Side-chain substitutions in a minibinder designed against bis(5'-adenosyl)-triphosphatase

The target was bis(5'-adenosyl)-triphosphatase, with the sequence MSFRFGQHLIKPSVVFLKTELSFALVNRKPVVPGHVLVCPLRPVERFRDLHPDEVADLFQVTQRVGTVVEKHFQGTSITFSMQDGPEAGQTVKHVHVHVLPRKAGDFPRNDNIYDELQKHDREEEDSPAFWRSEKEMAAEAEALRVYFQA

The 90-residue starting binder had the sequence GPPEELYEFAEQLAIITEVMVELRAELVAEGRTSFPELDALANDIVEFYLAMEREPNRDGVYDELEERIDRIIDRYERVLHRHNPRDRWG

Predicted starting complex, target first:
């Protein structure tokens, strides 16, 4: 099954969890190890346009994903971030929650993570040369799937 | 197996087609009347289905179809980047 993230075609090899209303995928340019995304399946641009069941499912999946990536990447905290609309820094027109496992000392200041998220959105530095390989992304997704198999 | 690969190809092409329709509508709203890159991509999709139907049991047909869809995806990503350069997966 292929997935849609904004205008991006997402291969199942990089998706590690799917529910009836949401999916989770590994990132092309993670800011920290374990930086993943949780999205509704429907390509809705704005958070306010999600249906109530989509909001509920999105955040239930986000909670599950946060627990897993914190454990897998040996974090001790989690940053969750959503940019809703262009002035908030949304560049992909699809609701998505960034999930970022955190560790003591990962940045000089704890709020540096927000600056790093903005840097990764800079247009002139986004090209295939800066992306993780498909093989590396698929391997990470495969490792994460294990945590969701009963 | 080949049937599962065909379903995957069809899903990918359906997503690409859906986004192409949306992008064309945006360009029309901006006053564009010509869409050569979208037309070329649509022709690639037509050629994919023609290749699938012309000789469906020939040796290497699924390898050829996979090569064709990889080229379609590559062109698709270039079209998206050209028209939405600020759209970042991240």
């Amino acid at each position: 099954m292929s997935f849609r993230f904004g205008q991006h075609l997402i291969k199942p090899s990089v998706v590690f969890l799917k529910t009836e209303l949401s999916f989770a995928l590994v990132n092309r340019k993670p800011v920290v190890p374990g930086h993943v995304l949780v999205c509704p399946l429907r390509p809705v641009e704005r958070f306010r346009d999600l249906h109530p069941d989509e909001v509920a499912d999105l955040f239930q999946v986000t909670q599950r994903v946060g627990t897993v990536v914190e454990k897998h990447f040996q974090g001790t905290s989690i940053t969750f971030s959503m940019q809703d609309g262009p002035e908030a820094g949304q560049t992909v027109k699809h609701v998505h929650v960034h999930v970022l496992p955190r560790k003591a000392g990962d940045f000089p200041r704890n709020d540096n993570i927000y600056d790093e998220l903005q840097k990764h959105d800079r247009e002139e530095e986004d090209s295939p040369a800066f992306w993780r390989s498909e093989k590396e992304m698929a391997a990470e997704a495969e490792a994460l799937r294990v945590y969701f198999q009963a | 197996g080949p049937p599962e690969e065909l379903y995957e190809f069809a899903e990918q092409l359906a997503i690409i087609t859906e986004v192409m329709v949306e992008l064309r509508a945006e360009l029309v709203a901006e006053g564009r009347t010509s869409f050569p890159e979208l037309d070329a991509l649509a022709n690639d999709i037509v050629e994919f289905y023609l290749a699938m139907e012309r000789e469906p049991n020939r040796d290497g047909v699924y390898d050829e179809l996979e090569e064709r869809i990889d080229r379609i995806i590559d062109r698709y990503e270039r079209v998206l980047h050209r028209h939405n350069p600020r759209d970042r997966w991240g």

Every structure and binding outcome described here was computed, and none was measured.

The first design was I15M+R86K. In the binder's first helix, I15 lay against target S2, F3, R4 and L9, while R86, in its C-terminal loop, grazed target T91. The predicted result was a gain over the starting baseline. M15 kept the same partners and K86 reached target E123, so a more adaptable hydrophobic side chain or a better-placed positive charge may have helped. Both substitutions were carried forward.

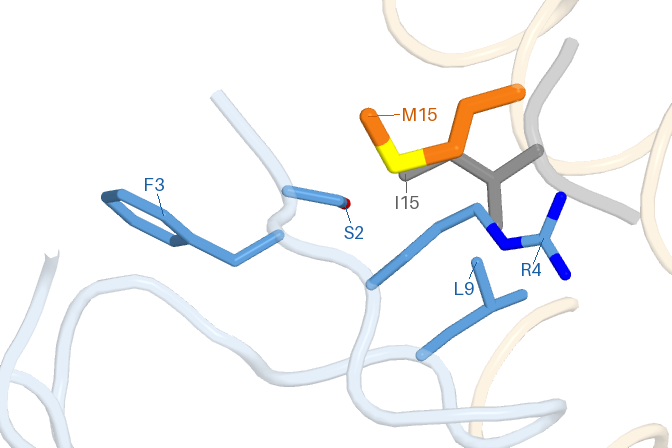
I15M beside target S2, F3, R4 and L9, with the old side chain gray, the new one orange and target residues blue. These views use one predicted model apiece and draw its polar contacts as dashes; the text counts only contacts that most of the models share.

H81K+R88Y altered third-helix H81, which touched target D126, P128 and W131, and loop residue R88, which formed a salt bridge with target D126. The modelled binder held the target less firmly than the baseline. K81 lost W131, and Y88 lay against D126 with no charge to pair with it. Binder E77 also lost its salt bridge to target R28, so the cost may have been spread over several sites.

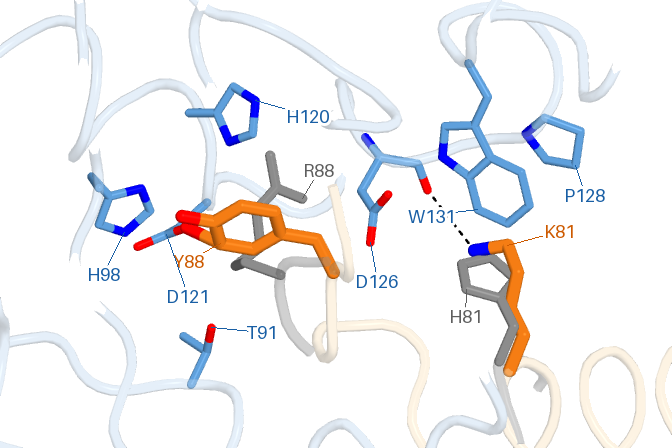
R88Y and H81K with target H120, D121, D126, P128 and W131.

D70S+H81W replaced the same histidine and D70, which only brushed target K11. If tested, this design would be expected to fall far behind the baseline. S70 hydrogen-bonded to K11 and W81 added target S127 to the histidine's partners, but binder M15 lost target S2 and F3. The bulky indole may have shifted the binder at the first helix's expense.

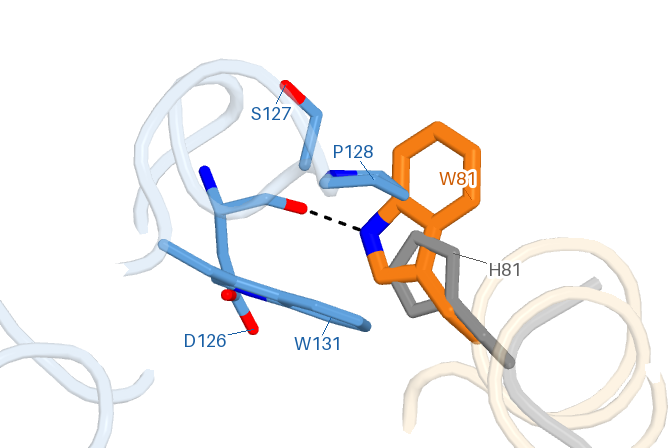
H81W with target D126, S127, P128 and W131.

I16L+E77Q changed I16, which rested on target L9, and third-helix E77, which hydrogen-bonded to target H8 and the L9 backbone and paired with R28. The pair did not move predicted binding and was not kept. L16 still met L9, and Q77 retained both hydrogen bonds without the salt bridge, suggesting that the charge was dispensable.

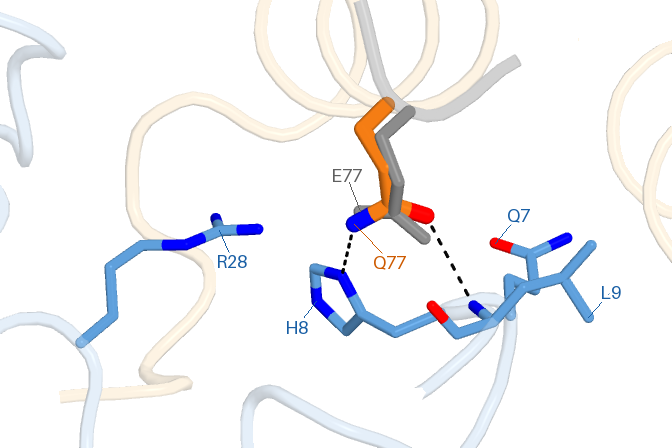
E77Q with target Q7, H8, L9 and R28.

Q12E+E77N revisited that glutamate along with first-helix Q12, which touched target M1. Computed binding showed a gain over the baseline. E12 hydrogen-bonded to both the side chain and backbone of target S2, while the shorter N77 gave up H8 and R28 but kept its bond to the L9 backbone. A carboxylate is a good acceptor for hydroxyl and amide donors, so firmer anchoring of the target's N-terminus was a plausible cause. This design became the baseline.

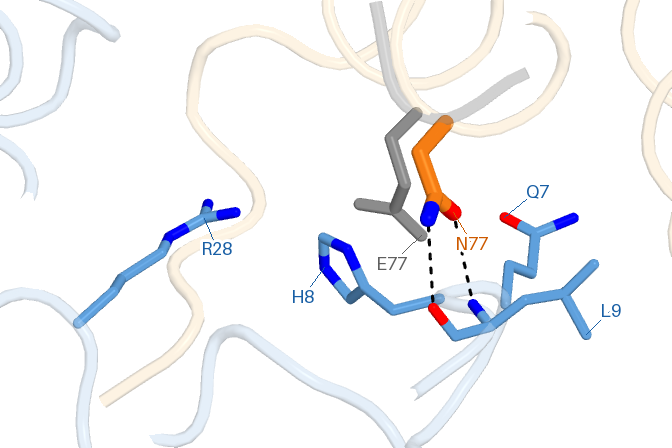
E77N with target Q7, H8, L9 and R28.

E8T+E22D shortened two first-helix residues: E8, which scarcely reached target M1, and E22, which formed a salt bridge with target R4. The binder was predicted to hold the target far less firmly. No reliable pose emerged, leaving no contacts to interpret. Threonine and aspartate both favor helices less than glutamate does, which may have mattered.

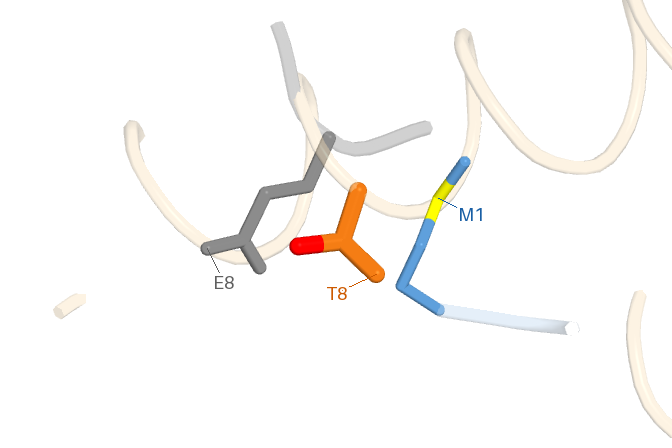
E8T, overlaid on the baseline pose, with target M1.

V19I+E22F altered that same glutamate and V19, which sat against target R4 and L9. In a test, the design would be expected to trail the baseline by a wide margin. Again the binder could not be placed with confidence. Two larger hydrophobic side chains might have crowded the region around R4.

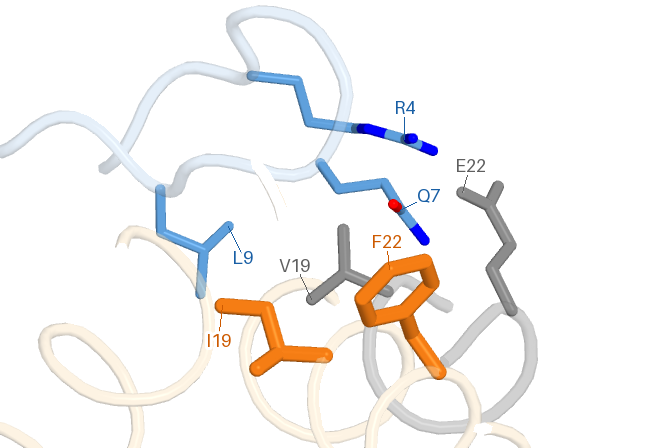
V19I and E22F, overlaid on the baseline pose, with target R4, Q7 and L9.

L80F+R88M replaced third-helix L80, which lay on target Q7 and H8, and R88, which paired with target D126 but sat near the positive charge of target K29. Together they improved predicted binding. F80 kept both partners, M88 lay against target D121 and D126, and binder D87 and W89 regained contact with H8. The aromatic ring may have fitted Q7 and H8 better, or relief of the repulsion may have offset the lost salt bridge. Both substitutions entered the baseline.

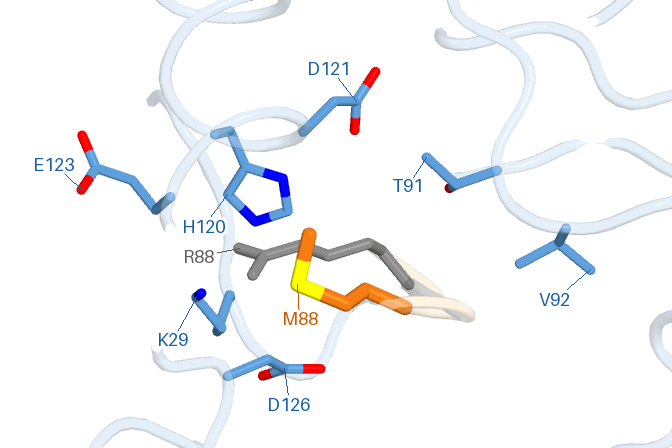
R88M with target K29, H120, D121, E123 and D126.

E8R+P85L changed two peripheral residues, E8 near target M1 and loop residue P85 at the edge of target D126. The predicted result was a loss relative to the baseline. R8 remained marginal and L85 made no lasting contact, so the contacts explained little. Proline may have been holding the loop in a useful shape.

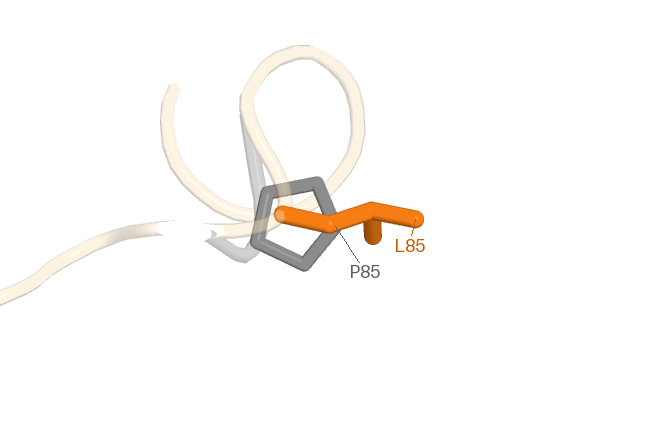
P85L, with no target residue close enough to be drawn.

E22N+M88R removed the charge that E22 offered target R4 and restored arginine where M88 met target D121 and D126. The modelled binder held the target about as firmly as the baseline, which was retained. N22 hydrogen-bonded to target Q7, while binder E26 lost its own bond there. R88 bonded to the target H120 backbone but again approached K29. Apparently neither this R4 salt bridge nor the methionine was essential.

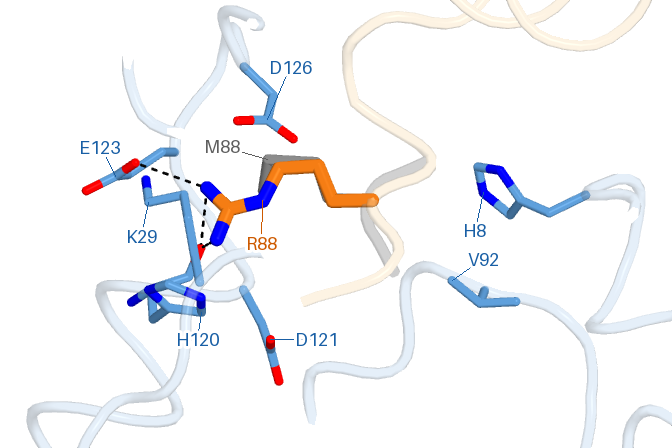
M88R with target K29, H120, D121 and D126.

N77V+G90T replaced N77, which hydrogen-bonded to the backbone of target L9, and the terminal G90, whose backbone bonded to target N27. If tested, this design should, by prediction, come out far behind the baseline. It yielded no dependable pose. Valine cannot form a side-chain hydrogen bond, and threonine adds bulk where glycine had none, so either could have been responsible.

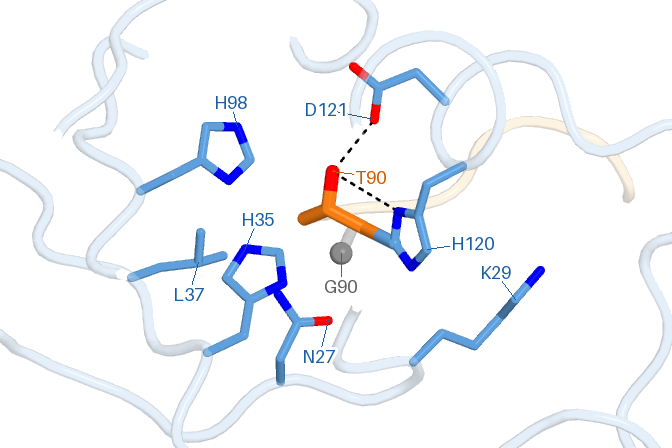
G90T with target N27, K29, H35, L37 and H98.

Y76F+N77S altered adjacent third-helix residues that hydrogen-bonded to the target backbone, Y76 at Q7 and N77 at L9. The pair severely impaired predicted binding. F76 still lay on L9 but lacked the hydroxyl, and S77 hardly reached L9. Both bonds disappeared, suggesting that this stretch of target backbone needed polar partners of sufficient length.

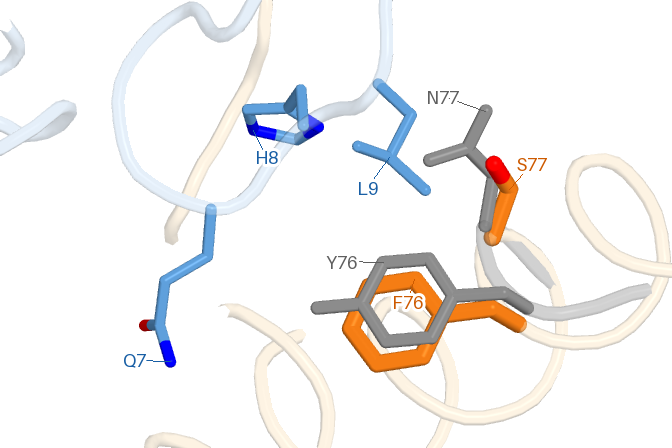
Y76F and N77S with target Q7, H8 and L9.

E18P+Y76W changed the same tyrosine and first-helix E18, which formed a salt bridge with target R4. Computed binding showed a large loss relative to the baseline. W76 preserved the Q7 backbone bond and the L9 contact, whereas P18 had no stable partner. Proline probably disturbed the helix besides removing the charge, although tryptophan's bulk could also have contributed.

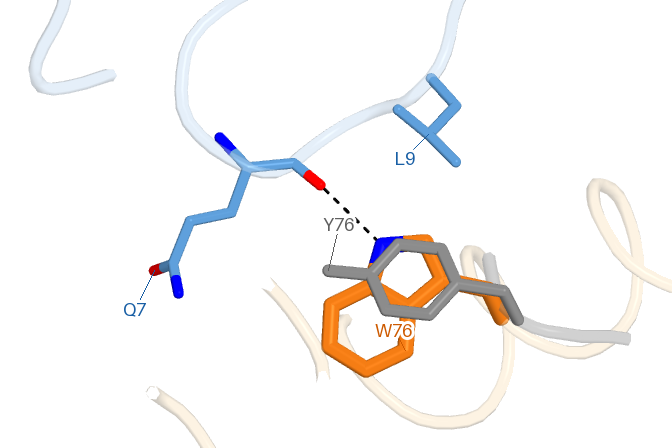
Y76W with target Q7 and L9.

V19L+F80M exchanged hydrophobic residues at V19, against target R4, Q7 and L9, and F80, against target Q7 and H8. The binder was predicted to hold the target much less firmly. Both new residues kept those partners, but binder M15, D87 and M88 lost contacts with target R4, H8 and D121, respectively. Altered side-chain shapes may have unsettled the surrounding fit.

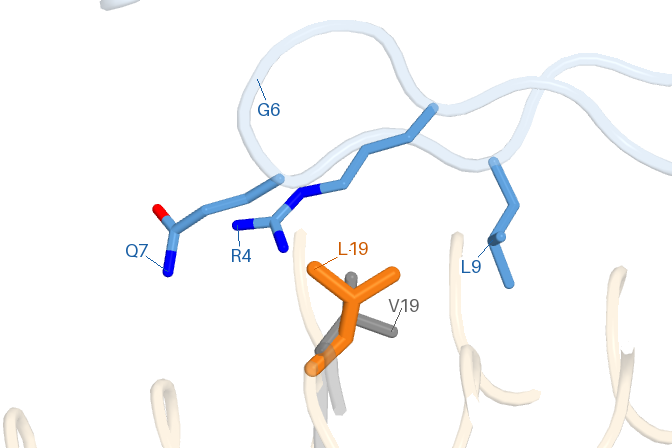
V19L with target R4, G6, Q7 and L9.

E26T+M88A shortened first-helix E26, which hydrogen-bonded to target Q7, and M88, which lay on target D121 and D126. In a test, the design would be expected to finish level with the baseline, and it was not adopted. T26 lost contact, but binder V19 and Y76 made new hydrogen bonds to Q7, perhaps compensating. A88 still touched D126 and bonded through its backbone to target T91, suggesting that a long side chain was unnecessary there.

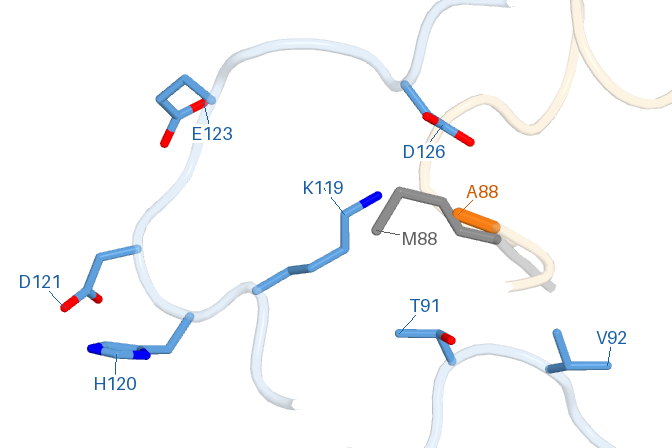
M88A with target T91, D121, E123 and D126.

V19A+F80L reduced the two hydrophobic residues beside target Q7, V19 also meeting target R4 and L9, and F80 meeting H8. The pair impaired predicted binding. A19 only skimmed R4 and L9, and binder E18 lost its R4 salt bridge. L80 kept its partners, but binder D87 lost a hydrogen bond to H8, as it had with M80. Both positions may have supported their neighbors.

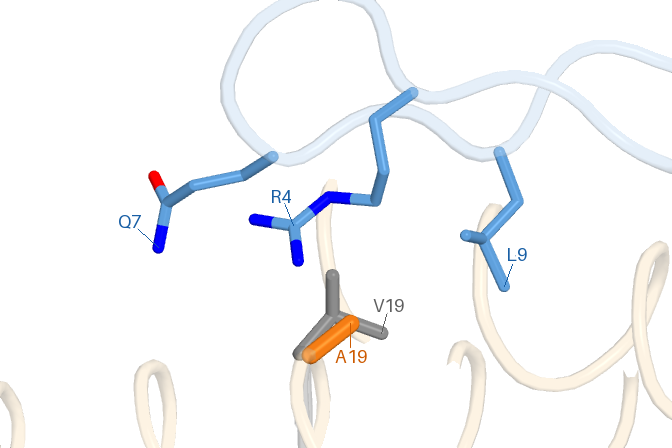
V19A with target R4, Q7 and L9.

E12M+N77E replaced E12, hydrogen-bonded to target S2, and N77, bonded to the backbone of target L9. The predicted result was a large loss relative to the baseline. E77 kept that bond and recovered target H8 and R28, while M12 lay against target M1, S2 and L9 without hydrogen bonding. Because earlier baselines had accommodated E77, the loss of a polar residue at position 12 was the likelier cause.

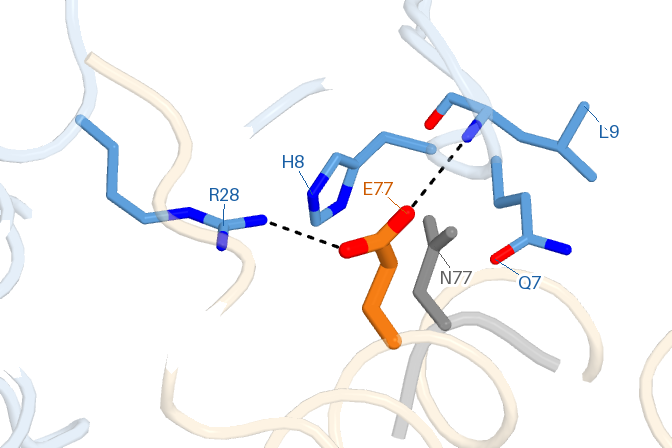
N77E with target Q7, H8, L9 and R28.

E12Y+P85K again changed the partner of target S2, together with the proline that grazed target D126. The binder was predicted to hold the target far less firmly, and no trustworthy pose was obtained. Tyrosine may have been too large to take over the S2 bonds, and losing proline may have loosened the loop.

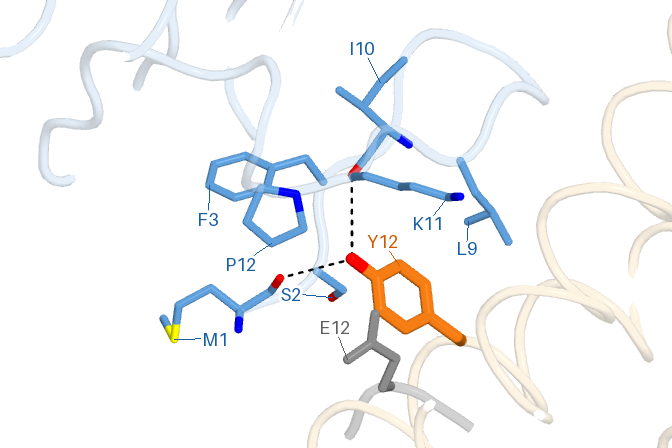
E12Y with target M1, S2, F3 and L9.

The best design overall was therefore the baseline carrying Q12E+I15M+E77N+L80F+R86K+R88M. It was predicted to bind far better than the starting binder, with a confidently modelled interface, and its sequence was GPPEELYEFAEELAMITEVMVELRAELVAEGRTSFPELDALANDIVEFYLAMEREPNRDGVYDELEERIDRIIDRYNRVFHRHNPKDMWG

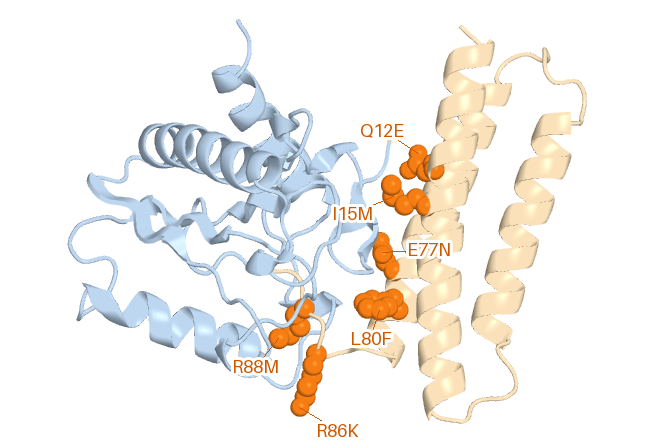
The final complex, with the target pale blue, the binder pale orange and side chains that differ from the start as orange spheres.

Substitutions were always paired, so individual contributions remained inferences. The predictions favored a binder that gripped the target's N-terminal segment with two helices. On the first, they favored an acceptor such as E12 for target S2, hydrophobic M15, I16 and a valine-sized residue at 19 around target R4 and L9, and acidic E18 facing R4. On the third, they favored Y76 and N77 as polar partners for the target backbone at Q7 and L9, F80 against target Q7 and H8, and H81 beside target W131. In the loop, binder W89 lay among target F5, I10, V14, L25 and M137, although it was never varied. Positions 22, 26 and 88 tolerated some changes, and the salt bridges to target R28 and D126 appeared expendable.

The predictions argued against hydrophobic or aromatic residues at binder position 12, proline in the first helix, resizing V19, removing the hydrogen bonds made by Y76 and N77, and replacing H81, P85 or G90. Overall, they favored close fit and hydrogen bonds along the target's N-terminal segment over additional bulk.